Side-chain requirements for a minibinder against a YtzH-like protein

The YtzH-like protein of Mesobacillus foraminis presents a largely helical surface on which aliphatic and aromatic side chains lie among glutamines, threonines and charged groups. A binder must cover the nonpolar patches without stranding the neighbouring polar groups, which need either water or a hydrogen-bonding partner. All structures and outcomes here are computed rather than measured, and real binding may differ.

Target sequence: MSYYEHPDKQGLFQAAQQGMKQATDVYTGMDPSSPEYGSQLSNLMQEVNEAIQQIQTAISYASDHQRMQLGQYLDILQSILTDVNKLN

Starting binder, 94 residues: EEEEEEEEEEEYTEEELEQEAEFAEEIAKAFSKVLKRRKKKAKEILKNRTGDPSEDYRETVLRTLVTSAGKILKLAIQQIIALKSLLDALSASQ

Structure prediction before any mutation:
């Protein structure tokens, strides 16, 4: 783990956005009529958890307005997990 | 005078706000499309019911995905509005 380096606030925020995008890409591709729906659910849960980890990493360095956005991303992702868990 | 450490201005530059708005716009576009598609599929499932129990589960999943997509779209639009307001304020302070 390279701790010595000055944190790149913008890079960490963009990585969190990318994680959010990957999770939402999986979410938007889900099809309940697909024979692969079970795999899509499992993949969604994995991508959402990874995005949450990236967001939590970015929060420590985020500006006030970026931290508010990251918090909203967390709320959305947690809501998706809650809804998806009900569908198991 | 030299390069700014940008201790406070690093919170939001015009470039950062523009990137954030572009991200929110891409999310809004994707979710608008998927919301329309999922609503259409939900209507098809209701119209073409065969009595198969798996249709009830699929309908429930699809309704949940429509609700979540609508929430995400709303949040993306709210972010676009907020970021445009910040961009206007930044331009006015110039």
């Amino acid at each position: 783990m390279s701790y010595y380096e000055h944190p790149d606030k913008q890079g960490l925020f963009q990585a969190a956005q990318q994680g959010m995008k990957q999770a939402t890409d999986v979410y938007t591709g889900m099809d309940p009529s697909s024979p692969e729906y079970g795999s899509q659910l499992s993949n969604l849960m994995q991508e959402v958890n990874e995005a949450i980890q990236q967001i939590q990493t970015a929060i420590s360095y985020a500006s006030d307005h970026q931290r508010m956005q990251l918090g909203q991303y967390l709320d959305i992702l947690q809501s998706i997990l809650t809804d998806v868990n009900k569908l198991n | 005078e030299e390069e700014e450490e940008e201790e406070e201005e690093e919170e939001y530059t015009e470039e950062e706000l523009e990137q954030e708005a572009e991200f929110a716009e891409e999310i809004a576009k994707a979710f608008s499309k998927v919301l329309k598609r999922r609503k259409k599929k939900a209507k098809e499932i209701l119209k073409n019911r065969t009595g198969d129990p798996s249709e009830d589960y699929r309908e429930t999943v699809l309704r949940t995905l429509v609700t979540s997509a609508g929430k995400i779209l709303k949040l993306a639009i709210q972010q676009i509005i907020a970021l445009k307001s910040l961009l206007d304020a930044l331009s006015a302070s110039q």

The binder lays two helices across the site. In the first, Phe23 lies against target Gln17, Met20, Lys21 and Tyr73, and Phe31 against target Thr24, Tyr27 and Thr28. The second runs from target Pro32 and Leu87, past Ile76, to His65. Each design is made from, and compared with, the best so far, called the reference. Residues belong to the binder unless marked as the target's.

1. The model suggests that p.Tyr12Trp leaves affinity for the target higher than before. Tyr12, in the loop preceding the first helix, rests on target His65. The larger indole finds no consistent partner in this design, while Glu16 comes to lie against that histidine. The benefit may therefore be indirect, and the contacts do not establish its cause. Trp12 enters the reference.

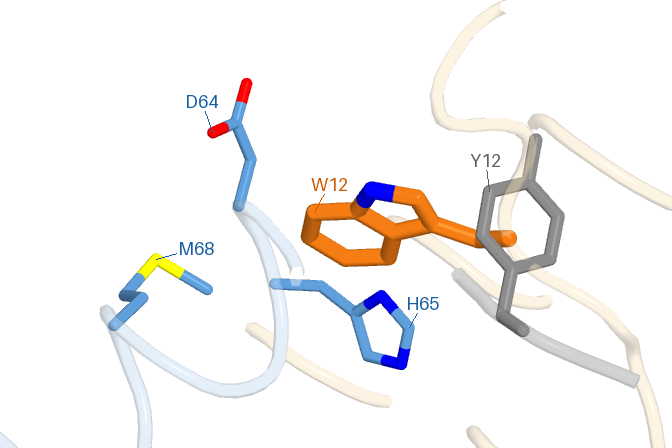
The p.Tyr12Trp swap, with the old side chain in gray, the new in orange, and target Asp64, His65 and Met68 in blue. Here and below, any dashes link polar atoms that lie close in one sampled model; the text goes by what most predictions agree on, which may be fewer bonds.

2. If p.Leu65Met is introduced, binding is predicted to weaken. Leu65, in the second helix, sits against target Tyr27 and Pro32, and its backbone hydrogen-bonds to that tyrosine. Methionine keeps both neighbours and reaches target Leu87, but the backbone bond disappears. Branched leucine may seat the helix better than the more flexible thioether chain does, and it is retained.

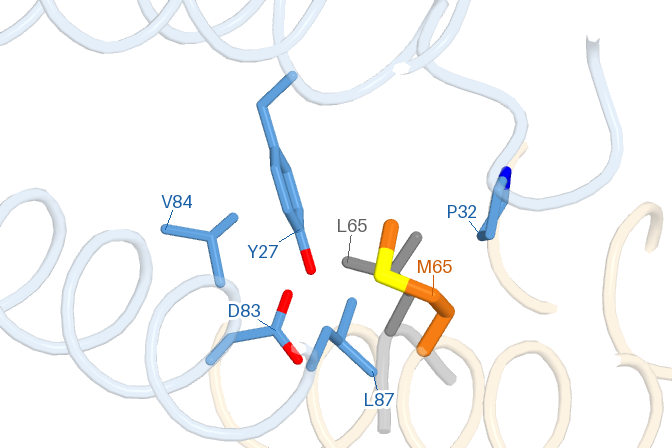
The p.Leu65Met swap among target Tyr27, Pro32 and Leu87.

3. For this binder, p.Glu16Ile + p.Phe23Tyr is expected to hinder binding severely. In the reference, these first-helix positions meet target His65 and the patch around target Met20 and Tyr73, respectively. The variant cannot be placed reliably on the target, so its contacts cannot be interpreted, and this design alone cannot apportion the loss. Neither swap is kept.

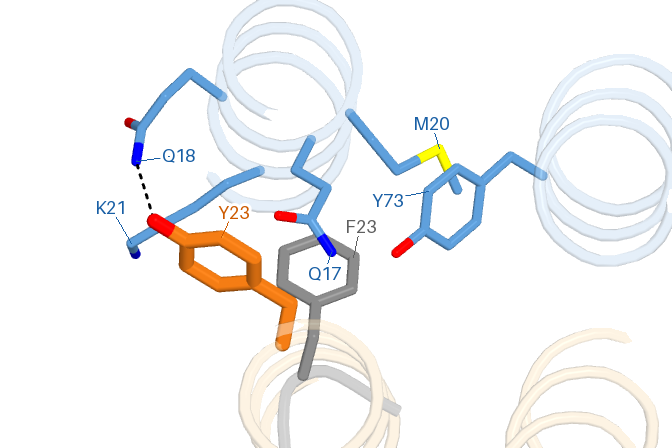
The p.Phe23Tyr swap near target Gln17, Met20, Lys21 and Tyr73.

4. On its own, p.Phe23Tyr probably impairs binding, and the predicted loss is large. Whereas phenylalanine nestles among target Gln17, Met20, Lys21 and Tyr73, tyrosine only grazes the first and last of these. The binder shifts, and Glu20 loses its hydrogen bond to target His65. The site seems unable to accommodate the added hydroxyl, which could suffice to explain the previous result. Phe23 stays.

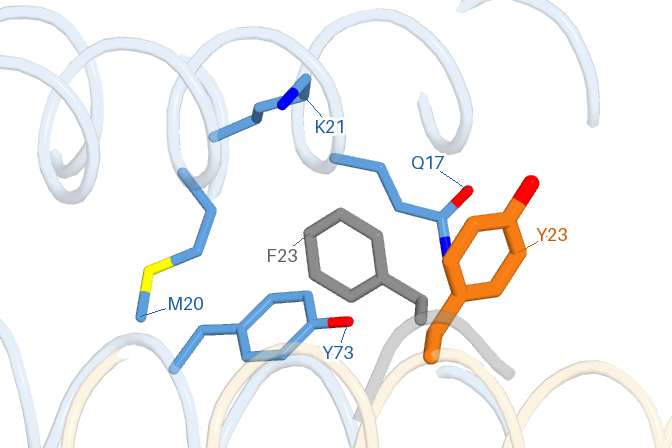
The p.Phe23Tyr swap with target Gln17, Met20, Lys21 and Tyr73.

5. The model suggests that p.Glu20Pro + p.Leu83Met leaves affinity far lower than before. Glu20 had hydrogen-bonded to target His65 and lain against target Phe13 and Gln69, the latter also touched by Leu83. No dependable arrangement emerges for the variant. Proline removes a polar side chain and a backbone amide hydrogen within the first helix, making it a plausible cause, although the swaps are not separated. The reference stands.

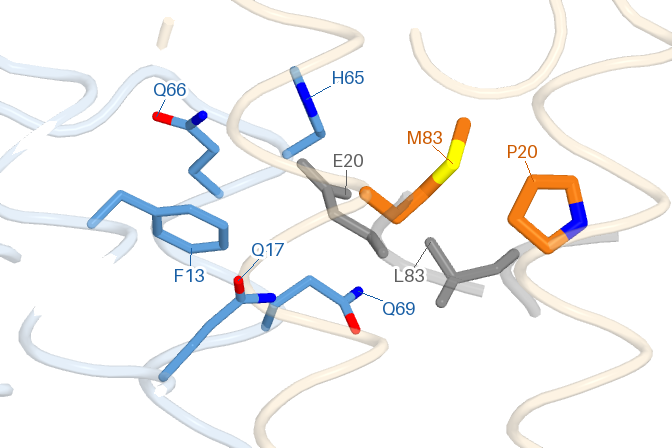
The p.Glu20Pro + p.Leu83Met variant laid onto the earlier pose, with target Phe13, His65 and Gln69.

6. If p.Thr64Val is introduced, binding is expected to improve. Both residues lie against target Asp83 and Leu87 from the second helix. Valine has nearly the shape of threonine, with a methyl replacing the hydroxyl, so the gain plausibly comes from placing a less polar surface beside the target leucine. Val64 joins Trp12 in the reference.

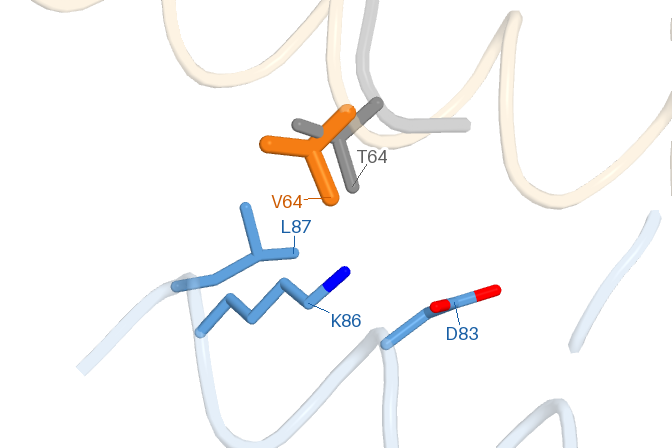
The p.Thr64Val swap beside target Asp83, Lys86 and Leu87.

7. For this binder, p.Trp12Gln + p.Phe23Thr greatly hinders modelled binding. In the current reference Trp12 touches and hydrogen-bonds to target His65, and glutamine preserves both interactions while adding target Gln66. Thr23, however, retains only target Gln17 from the patch that phenylalanine covered. Loss of that ring is the likelier cause, though the pairing prevents a firm attribution. Both swaps are discarded.

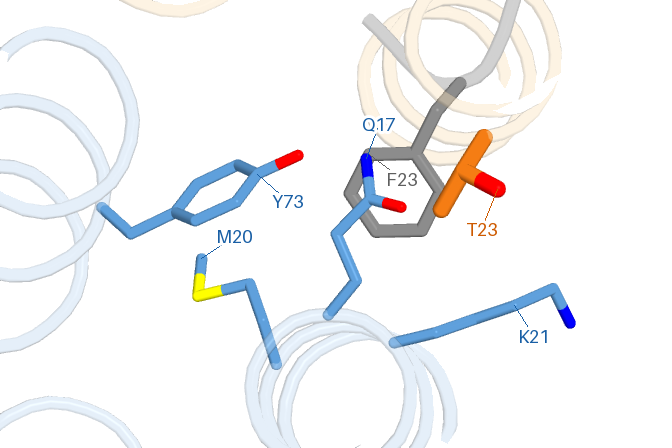
The p.Phe23Thr swap facing target Gln17, Met20, Lys21 and Tyr73.

8. By prediction, p.Val61Ser probably improves binding. Val61, in the second helix, contacts target Pro32, Tyr37 and Leu87, whereas serine here touches only the proline. A small polar residue may be easier to accommodate beside this target loop, but the reduced contact does not itself explain the gain. Ser61 is carried forward.

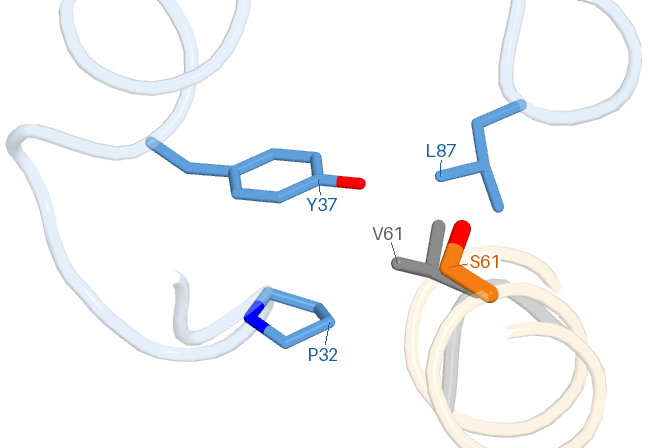
The p.Val61Ser swap near target Pro32, Tyr37 and Leu87.

9. The model suggests that p.Phe31Val leaves affinity much lower than before. Phe31 covers target Thr24 and Tyr27 from the first helix. With valine the binder adopts a different pose, in which this position meets target Tyr27, Ile76 and Ile80. A short branched side chain apparently cannot replace the broad ring that helps orient the helix. Phe31 remains.

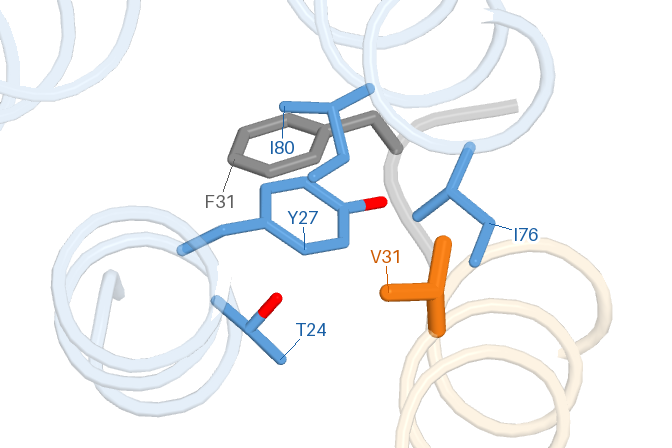
The p.Phe31Val swap, with the old binder laid onto the new pose, beside target Thr24, Tyr27, Ile76 and Ile80.

10. If p.Gln19Asn is introduced, predicted binding stays about the same. Gln19 hydrogen-bonds to target Gln17, while asparagine, a methylene shorter, makes no lasting contact. The bond seems to contribute little, perhaps because water serves these amides equally well. The reference is unchanged.

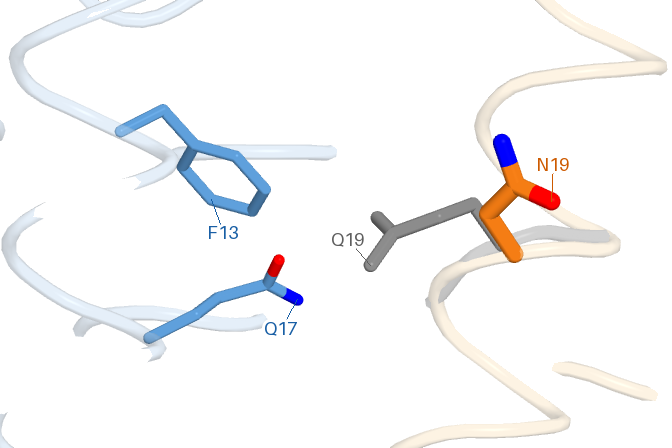
The p.Gln19Asn swap with target Phe13 and Gln17.

11. For this binder, p.Leu62Tyr + p.Gln79Tyr is computed to help binding. Tyr62 preserves leucine's contact with target Pro32 and adds hydrogen bonds to the flanking target Asp31 and Ser33. Further along the second helix, Tyr79 gives up glutamine's hydrogen bond to target Gln69 and lies against target Met68 and Gln72. Glu20 also gains bonds to target Gln17 and Tyr73. Tyrosine's ring and hydroxyl plausibly suit such mixed surfaces, but neither swap can be credited alone. Both enter the reference.

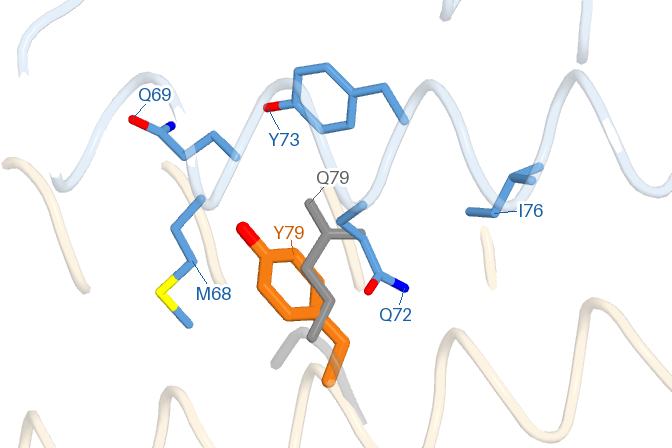
The p.Gln79Tyr swap among target Met68, Gln69, Gln72 and Tyr73.

12. The pair p.Lys41Gln + p.Gly70Thr probably makes no difference to modelled binding. Lys41 has no persistent partner in the reference, and glutamine merely brushes target Asp31. Position 70 holds no stable contact as either glycine or threonine. Both sites appear peripheral, and neither swap is adopted.

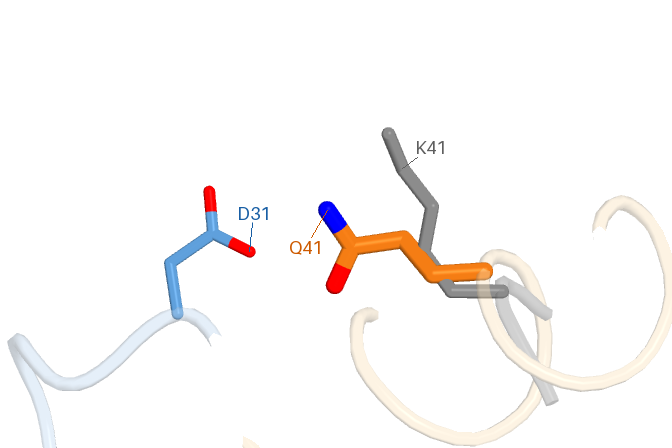
The p.Lys41Gln swap beside target Asp31.

13. The model suggests that p.Lys41Gln alone leaves affinity about where it was. Glutamine again makes only glancing contact with target Asp31. Although Lys41 forms a salt bridge with that aspartate in the starting design, the reference lacks it, which may explain why the charge is dispensable. The swap is not kept.

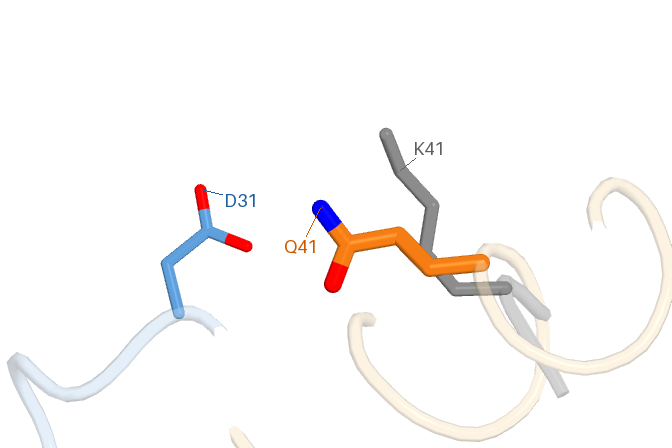
Target Asp31 and the p.Lys41Gln swap.

14. If p.Glu11Leu + p.Thr60Lys is introduced, binding is expected to stay about the same. Loop position 11 only skims target His65 with either side chain. Lys60 makes fuller contact with target Leu87 than threonine did and hydrogen-bonds to the backbone of target Lys86. The cost of ordering a flexible lysine may offset these additions, or the swaps may cancel. The reference is retained.

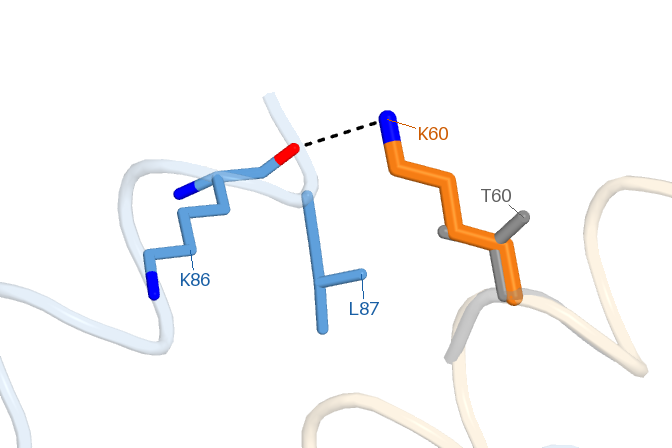
The p.Thr60Lys swap near target Lys86 and Leu87.

15. For this binder, p.Tyr79Thr is predicted to hinder binding strongly. Threonine touches target Gln69 in place of the target Met68 and Gln72 covered by the ring. Glu20 also trades its hydrogen bonds to target Gln17 and Tyr73 for one to target His65. Since the longer glutamine served in earlier references, insufficient reach is a reasonable explanation. Tyr79 stays.

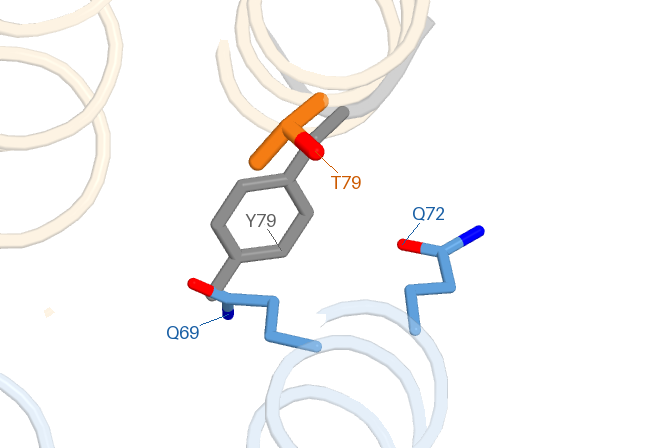
The p.Tyr79Thr swap, with the old binder laid onto the new pose, beside target Gln69 and Gln72.

16. The pair p.Val34Ala + p.Ser68Thr probably has no net effect on computed binding. Alanine keeps valine's contact with target Thr28. Ser68 hydrogen-bonds to target Tyr27, whereas threonine bonds to target Asp83 and rests against target Tyr27 and Ile80. This looks like an even exchange of polar partners, and neither swap is carried forward.

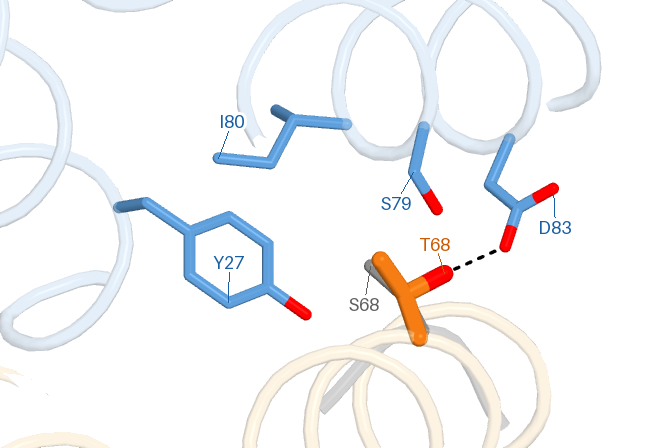
The p.Ser68Thr swap among target Tyr27, Ile80 and Asp83.

The best design overall is design 11, which carries p.Tyr12Trp + p.Val61Ser + p.Leu62Tyr + p.Thr64Val + p.Gln79Tyr. Its predicted binding is far better than that of the starting binder, and its interface is modelled with confidence.

Final sequence: EEEEEEEEEEEWTEEELEQEAEFAEEIAKAFSKVLKRRKKKAKEILKNRTGDPSEDYRETSYRVLVTSAGKILKLAIQYIIALKSLLDALSASQ

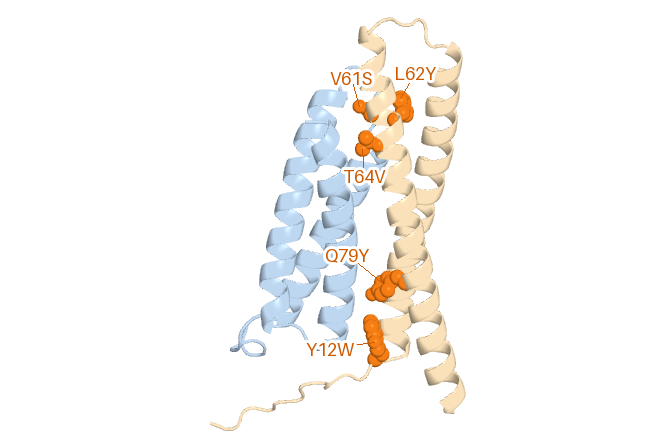
The final complex, with the target in pale blue, the binder in pale orange, and side chains that differ from the start as orange spheres.

On the first helix, the predictions favor phenylalanine at position 23, against target Gln17, Lys21 and Tyr73, and at 31, over target Thr24 and Tyr27. Glu20 supplies nearby hydrogen bonds, and tryptophan is preferred to tyrosine at loop position 12. On the second helix, they favor a small serine at 61, nonpolar valine at 64 beside target Leu87, and leucine rather than methionine at 65. Tyrosines at 62 and 79 are favored as a pair, the first engaging the loop around target Pro32 and the second covering target Met68 and Gln72.

The predictions argue most strongly against adding a hydroxyl to the ring at 23 or placing short branched residues at 31 and 79. Threonine at 23 and proline at 20 also appear unfavorable, on evidence from paired swaps only. The swaps tried at 11, 19, 34, 41, 60, 68 and 70 are tolerated without predicted benefit, even where they add a hydrogen bond.